The starting design is a nanobody modelled against the flagellar protein FliT from Pseudomonas, with all three of its binding loops resting on the target's helices.

Target sequence: MATIVVRINQLRGQLEQALVEQDWEAIGRLDLDCRLAVDVAMQEAPGGETELTFALQNLLKTYKALIAATTAERSAIAVELTQAQRADKAAKVYQLFG

Starting design: QVQLVESGGGLVQPGGSLRLSCAASGRYFFVYAINWVRQPPGKGLEWVSGINVFGDSTVYADSVEGRFTIIRDNDKKMVYLQMTSLKTEDTAVYYCAKDLPFLPPFSGYFDSEGQGTQVTVSS

Here is the predicted structure of the unmutated complex.
Amino acid sequence: MATIVVRINQLRGQLEQALVEQDWEAIGRLDLDCRLAVDVAMQEAPGGETELTFALQNLLKTYKALIAATTAERSAIAVELTQAQRADKAAKVYQLFG
Amino acid sequence: QVQLVESGGGLVQPGGSLRLSCAASGRYFFVYAINWVRQPPGKGLEWVSGINVFGDSTVYADSVEGRFTIIRDNDKKMVYLQMTSLKTEDTAVYYCAKDLPFLPPFSGYFDSEGQGTQVTVSS
Repeated sequence: MATIVVRINQLRGQLEQALVEQDWEAIGRLDLDCRLAVDVAMQEAPGGETELTFALQNLLKTYKALIAATTAERSAIAVELTQAQRADKAAKVYQLFG
Repeated sequence: QVQLVESGGGLVQPGGSLRLSCAASGRYFFVYAINWVRQPPGKGLEWVSGINVFGDSTVYADSVEGRFTIIRDNDKKMVYLQMTSLKTEDTAVYYCAKDLPFLPPFSGYFDSEGQGTQVTVSS
């Protein structure tokens, strides 16, 4: 439990840095890593984990900034990357849980 | 974990309106995108609409776009499907289903846990 909270917070910081640098390739990889870490956290039957809730809420704030940044760029590359990430994540999740 | 309970279905005439409700329980509702799916009589599941974790991005099946509106209230842990201009082909059991954590709606995986709510559109 504490280990997954640390990982989620580390991934959030890396996402924030990648957003500042506009490193869309890193954002794509980190997005997948974040999703997997959150899925692990949900499966570990968290009972009243205040630290996990705080970490998840902070991660979502970063995601809101990410979505706002990609919308503000209004580029075909940014939209295409987001769509590819959604398709790729769905396929990888099926492989992990299928 | 997060559990979802559907309500608000009923019998309406073609052209009528209904609002379906999806009530969530559990602490981590806020990490899931939510979809509405439906099962028409004698058919498989059909995706209807989805809404992201923030409630600010929505998607609709072509067959319902312009007639249905999905709405999310994270403070109340509620998702709604406002249906208007209902047609007989909208007759189905409607389910709300959570997607995988943090994914946008319509990831291709639907985990429906409720009994659904029956919508019947008939003259």

Every structure and binding effect described here is computed rather than measured. Residues are numbered sequentially along each chain, not by an antibody scheme.

In the binder's first loop, Tyr28 lies against target Met42, Leu52, Thr53 and Leu56, while Phe30 covers target Leu56, Gln57 and Leu60. In the second, Phe54 meets target Leu60, Tyr63 and Lys64. The third loop sets Pro101 on target Val38 and Asp39, Phe102 among target Val38, Leu59, Leu60 and Tyr63, and Leu103 against target Arg35. The binder's Gln1 also hydrogen-bonds to the backbone of target Met42. This design is the first incumbent, the best so far, from which a variant is made and against which it is judged.

For phenylalanine in place of Leu100, predicted binding to the target is steady. This third-loop leucine has no lasting contact, whereas the ring reaches target Leu36 and Asp39 in a shifted pose. Added contact need not bring added affinity, and Leu100 stays.

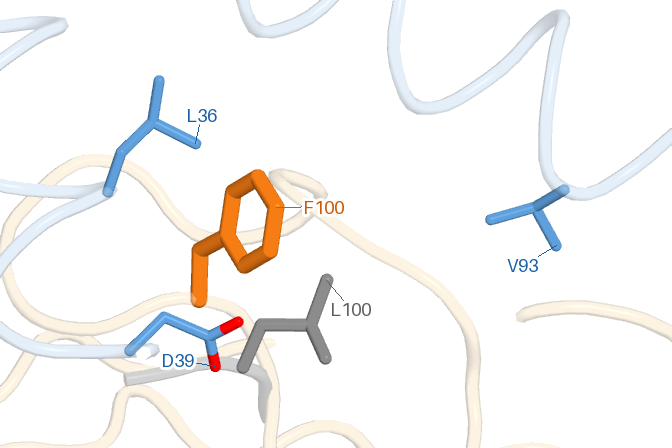
Phenylalanine (orange) in place of Leu100 (gray), with target Leu36, Asp39 and Val93 in blue. Dashes in these pictures mark polar contacts in a single prediction; only those that persist from model to model count as bonds in the text.

The variant with isoleucine in place of Phe30 is predicted to be a weaker binder than the incumbent. Phenylalanine spans target Leu56, Gln57 and Leu60, and a smaller, branched side chain may cover that stretch less well. The variant cannot be placed reliably, so its contacts are unknown.

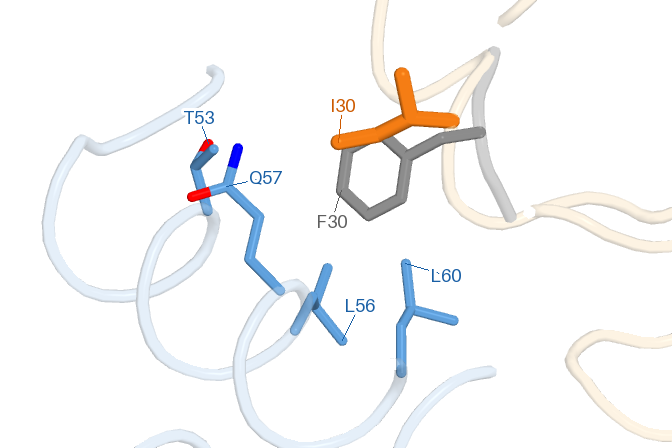
Isoleucine in place of Phe30, with target Thr53, Leu56, Gln57 and Leu60.

Once tyrosine is put in place of Val31, the modelled interaction is undermined. This first-loop valine only grazes target Met42 and Leu56. There may be too little room for a large ring, though no dependable pose emerges to confirm it.

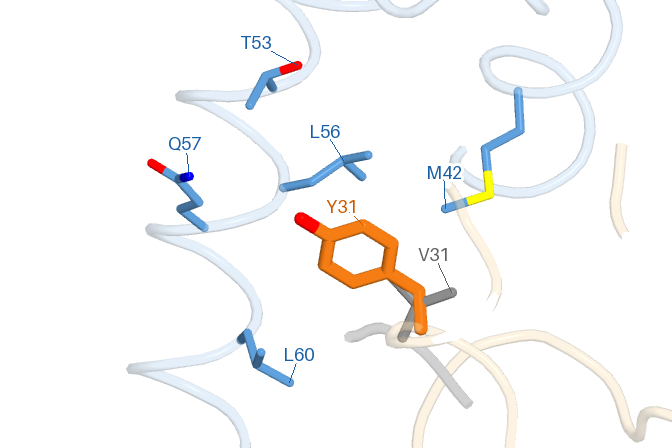
Tyrosine in place of Val31, with target Met42, Leu56 and Leu60.

If we introduce threonine in place of Ser107, the prediction is steady binding. The third-loop serine makes no consistent contact, and threonine merely brushes target Arg35 and Lys89. The pose moves and brings binder Tyr32 onto target Met42, but the incumbent stands.

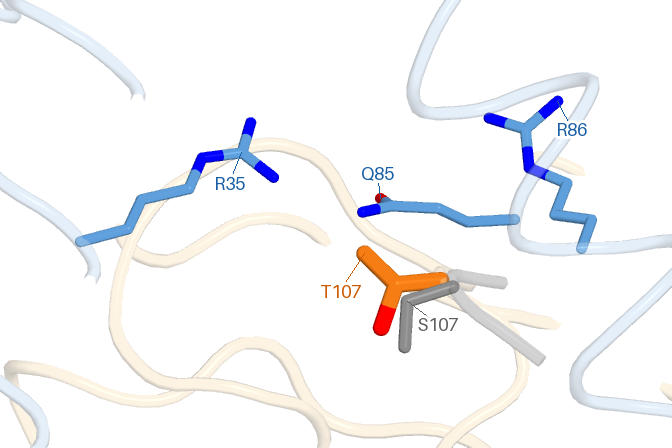
Threonine in place of Ser107, with target Arg35, Gln85 and Arg86 and the old binder laid onto the new pose.

For the variant with valine in place of Phe30, binding is expected to deteriorate. The ring that lay on target Leu56, Gln57 and Leu60 is gone, and the binder's placement becomes uncertain. With both valine and isoleucine falling short, hydrophobicity alone seems insufficient here.

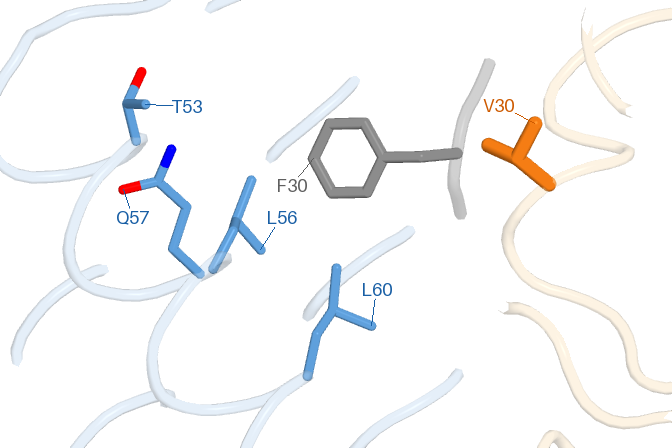
Valine in place of Phe30, with target Thr53, Leu56, Gln57 and Leu60.

For tyrosine in place of Phe54, computed binding holds level. The ring still rests on target Leu60 and Lys64 and now hydrogen-bonds to their backbones, but it leaves target Tyr63. Binder Tyr32 also meets target Met42 as the pose adjusts. Gains and losses may cancel, and Phe54 is retained.

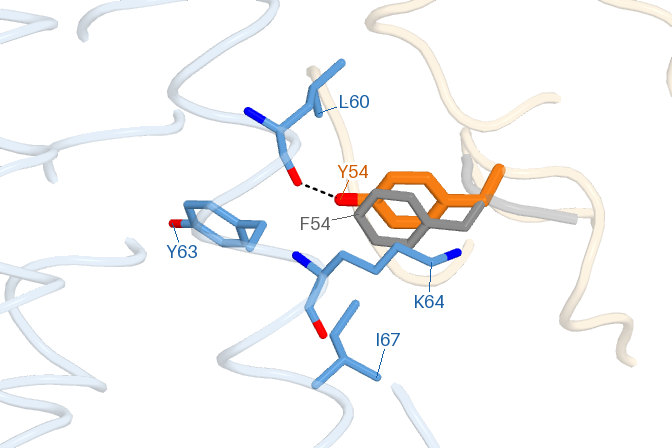
Tyrosine in place of Phe54, with target Leu60, Tyr63, Lys64 and Ile67.

Built with histidine in place of Arg27, the next variant is the stronger binder in the prediction. Arginine only skims target Gly48, Glu49 and Thr53, whereas histidine settles against Gly47 and Gly48 in the target's loop and hydrogen-bonds to the Gly48 backbone. In the shifted pose, neighbouring binder Tyr28 gains contact with target Gly47 and hydrogen bonds to the backbone and side chain of target Glu49. Glycines leave the backbone accessible, which plausibly suits a compact polar ring better than a long, flexible side chain. This variant becomes the incumbent.

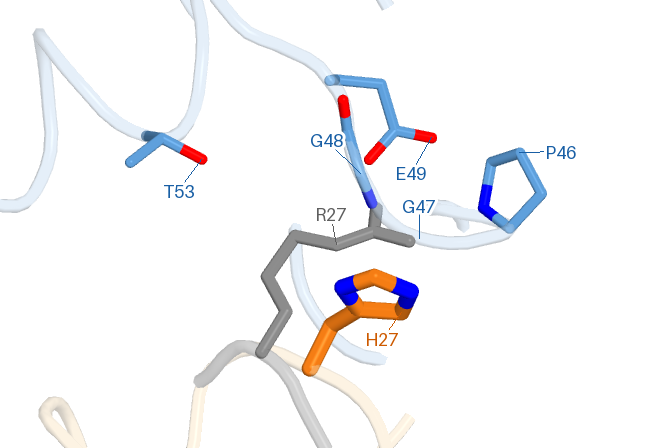
Histidine in place of Arg27, with target Gly47, Gly48, Glu49 and Thr53.

Once phenylalanine stands in place of Tyr28, the predicted interaction is severely undermined, and no trustworthy pose remains. Tyrosine lies against target Met42, Gly47, Leu52, Thr53 and Leu56 while hydrogen-bonding to Glu49. The mutation removes only the hydroxyl, suggesting that those polar links help anchor the ring.

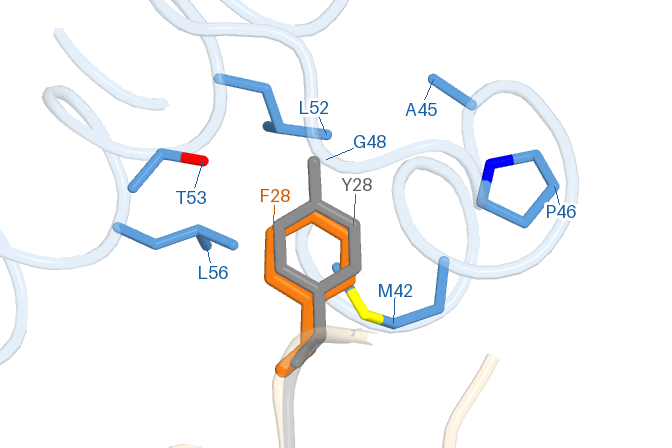
Phenylalanine in place of Tyr28, with target Met42, Leu52, Thr53 and Leu56.

If we introduce valine in place of Phe54, we see much looser predicted binding. In the current incumbent the ring leans on target Lys64, while the variant has no reliable placement. Since tyrosine is tolerated in the earlier background, this position probably needs the reach of an aromatic side chain.

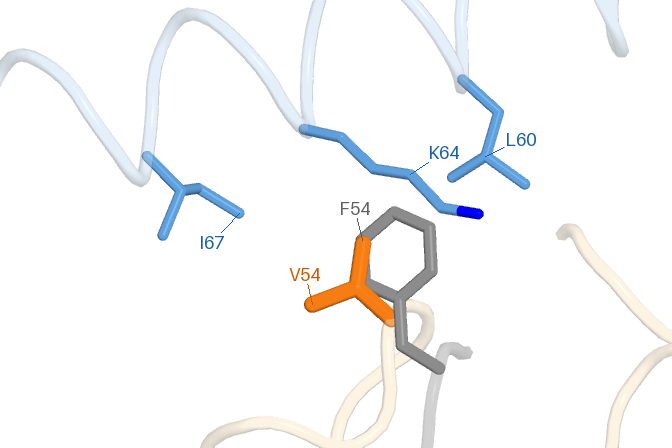
Valine in place of Phe54, with target Leu60, Lys64 and Ile67.

For the variant with serine in place of Pro104, binding is expected to improve. Proline touches target Gln85, whereas serine hydrogen-bonds to target Asp31 through both backbone and side chain. Proline has neither an amide hydrogen nor a hydroxyl to offer a carboxylate, which may explain the gain. As the pose shifts, binder Leu100 reaches target Val38, and binder Leu103 meets target Tyr63 and bonds through its backbone to Asp31. Binder Val31 gives up target Met42, and binder Phe102 gives up target Leu59 and Leu60. Ser104 is carried forward alongside His27.

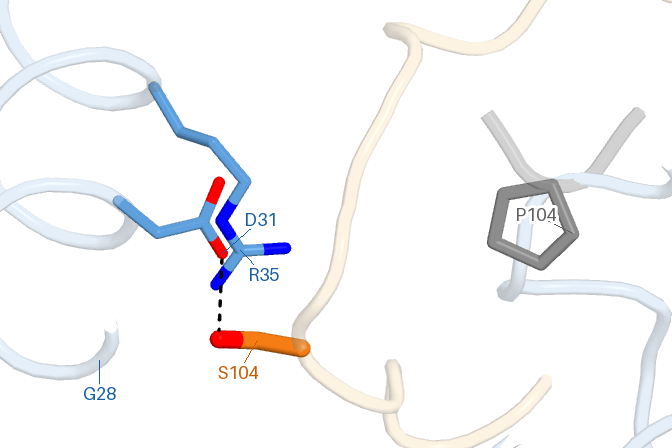
Serine in place of Pro104, with target Gly28, Asp31 and Arg35 and the old binder laid onto the new pose.

For aspartate in place of Tyr32, predicted binding is far lower. This first-loop tyrosine rests on target Met42, and a short, charged side chain is presumably a poor partner for nonpolar methionine. The variant's pose is too uncertain to interpret.

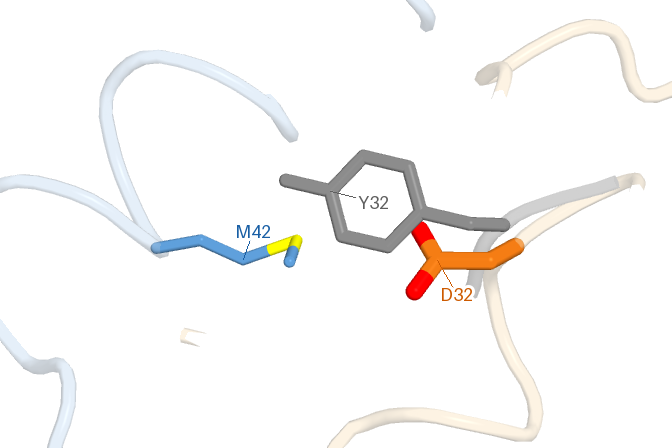
Aspartate in place of Tyr32, with target Met42.

The variant with serine in place of Pro101 is, by computation, much the stronger binder, and it becomes the incumbent. Local contacts do not explain this: proline by now only grazes target Leu60, and serine only grazes target Arg35. The pose changes, restoring binder Phe54 to target Tyr63 and binder Phe102 to target Leu60. Meanwhile binder Phe30 leaves target Thr53, and binder Leu103 and Ser104 lose their backbone bonds to target Asp31. Removing proline's constraint may let the loop seat the aromatic residues better.

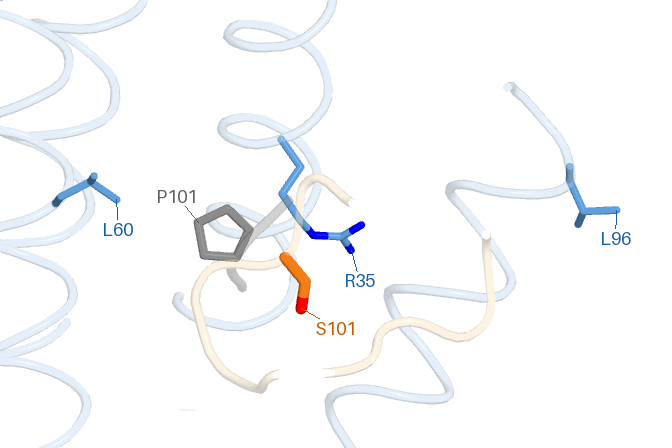
Serine in place of Pro101, with target Arg35, Leu60 and Leu96.

Once phenylalanine is put in place of Ser104, the modelled interaction is preserved. The serine no longer has a stable contact, and the ring finds target Thr82 and Gln85. In the altered pose, binder His27 trades target Gly47 for a hydrogen bond to target Thr53, which binder Tyr28 leaves. Binder Leu45 and Phe102 pick up target Phe97 and Cys34, respectively. The exchange brings no clear benefit, so Ser104 stays.

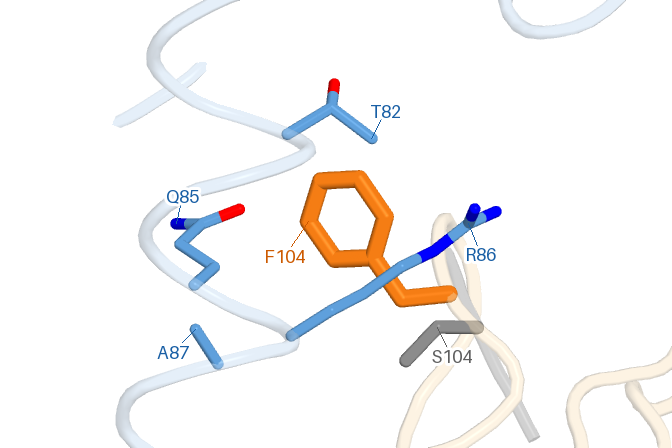
Phenylalanine in place of Ser104, with target Thr82, Gln85, Arg86 and Ala87.

If we introduce asparagine in place of Ser57, we see steady computed binding. Neither residue engages the target consistently from this second-loop position. A shift brings binder Phe102 onto target Cys34, but the mutation is not kept.

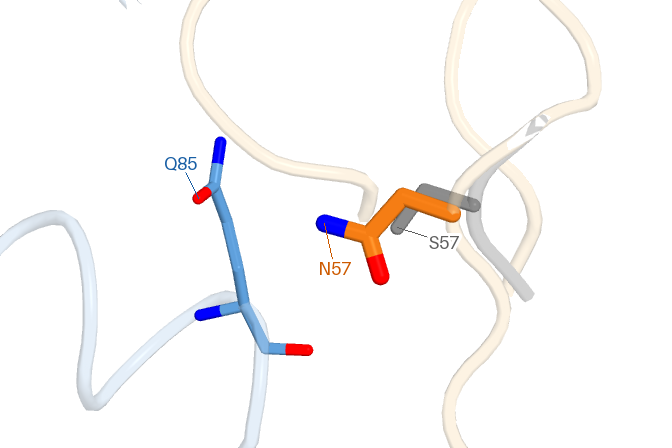
Asparagine in place of Ser57, with target Gln85.

For the variant with glycine in place of Ser104, binding is expected to persist essentially unchanged. Neither residue holds a lasting contact. As the pose moves, binder Phe102 gains target Cys34 and binder Leu103 loses target Leu66. The incumbent stands, and the similar showing of glycine, serine and phenylalanine suggests that side-chain identity matters little here once Ser101 is present.

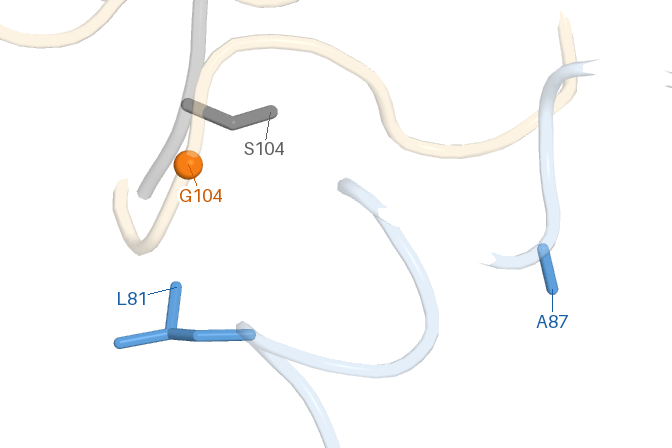
Glycine in place of Ser104, with target Leu81 and Ala87.

For histidine in place of Gly108, predicted binding is about the same. Glycine has no regular partner and histidine just brushes target Lys89, so this part of the third loop appears peripheral. Gly108 is retained.

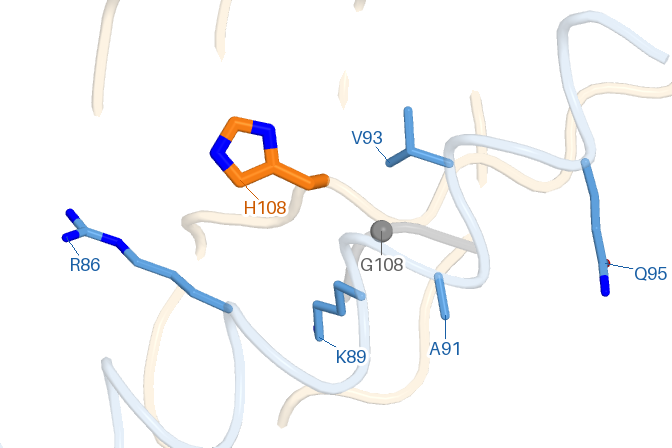
Histidine in place of Gly108, with target Arg86, Lys89 and Val93.

The variant with lysine in place of Phe102 is predicted to be a far weaker binder than the incumbent. Phenylalanine nestles among target Arg35, Val38, Leu60 and Tyr63, whereas lysine finds no stable contact. A positive charge probably suits neither the nonpolar patch nor the adjacent arginine. In the shifted pose, binder Phe30 gains target Thr53, but binder Phe54 and Leu103 both lose target Tyr63, and Leu103 also loses target Leu66.

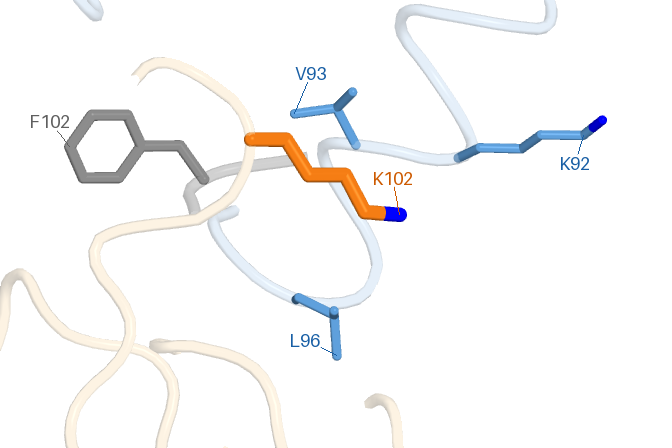
Lysine in place of Phe102, with target Lys92, Val93 and Leu96 and the old binder laid onto the new pose.

The best design overall carries histidine in place of Arg27 and serine in place of both Pro101 and Pro104. Its interface is modelled with confidence, and its predicted binding is far better than that of the starting design.

Final design: QVQLVESGGGLVQPGGSLRLSCAASGHYFFVYAINWVRQPPGKGLEWVSGINVFGDSTVYADSVEGRFTIIRDNDKKMVYLQMTSLKTEDTAVYYCAKDLSFLSPFSGYFDSEGQGTQVTVSS

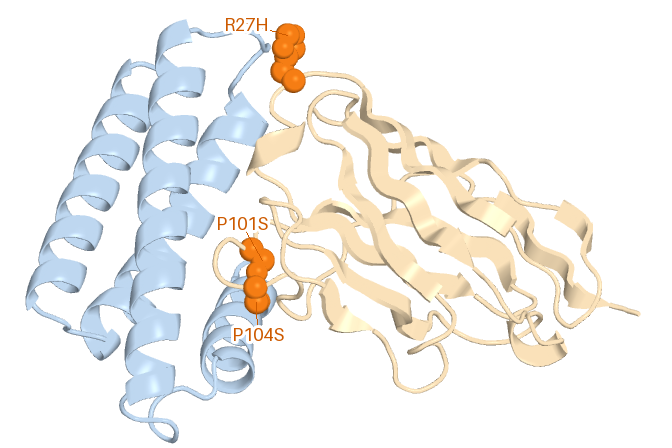
The whole final complex, with the target in pale blue, the binder in pale orange and the side chains that differ from the start as orange spheres.

Against this target, the predictions favor aromatic side chains spread over a largely nonpolar helical surface. Binder Phe30 covers target Leu56, Gln57 and Leu60, and binder Tyr32 covers target Met42. Binder Phe54, where tyrosine also appears acceptable, shares target Leu60 and Tyr63 with binder Phe102. Aliphatic residues fill in around them, with binder Val31 on target Leu56, Leu100 on target Val38 and Asp39, and Leu103 on target Asp31, Tyr63 and Leu66.

At the target's loop, they favor rings that can hydrogen-bond: binder His27 for the backbone of target Gly48, and binder Tyr28, hydroxyl intact, for target Glu49. In the binder's third loop they favor serine over proline at 101 and 104, although 104 then accepts glycine or phenylalanine too. The mutations tried at binder positions 57, 100, 107 and 108 offer little. The changes to avoid are small branched residues at 30 or 54, a bulky ring at 31, loss of the hydroxyl at 28, and a charged residue in place of the ring at 32 or 102.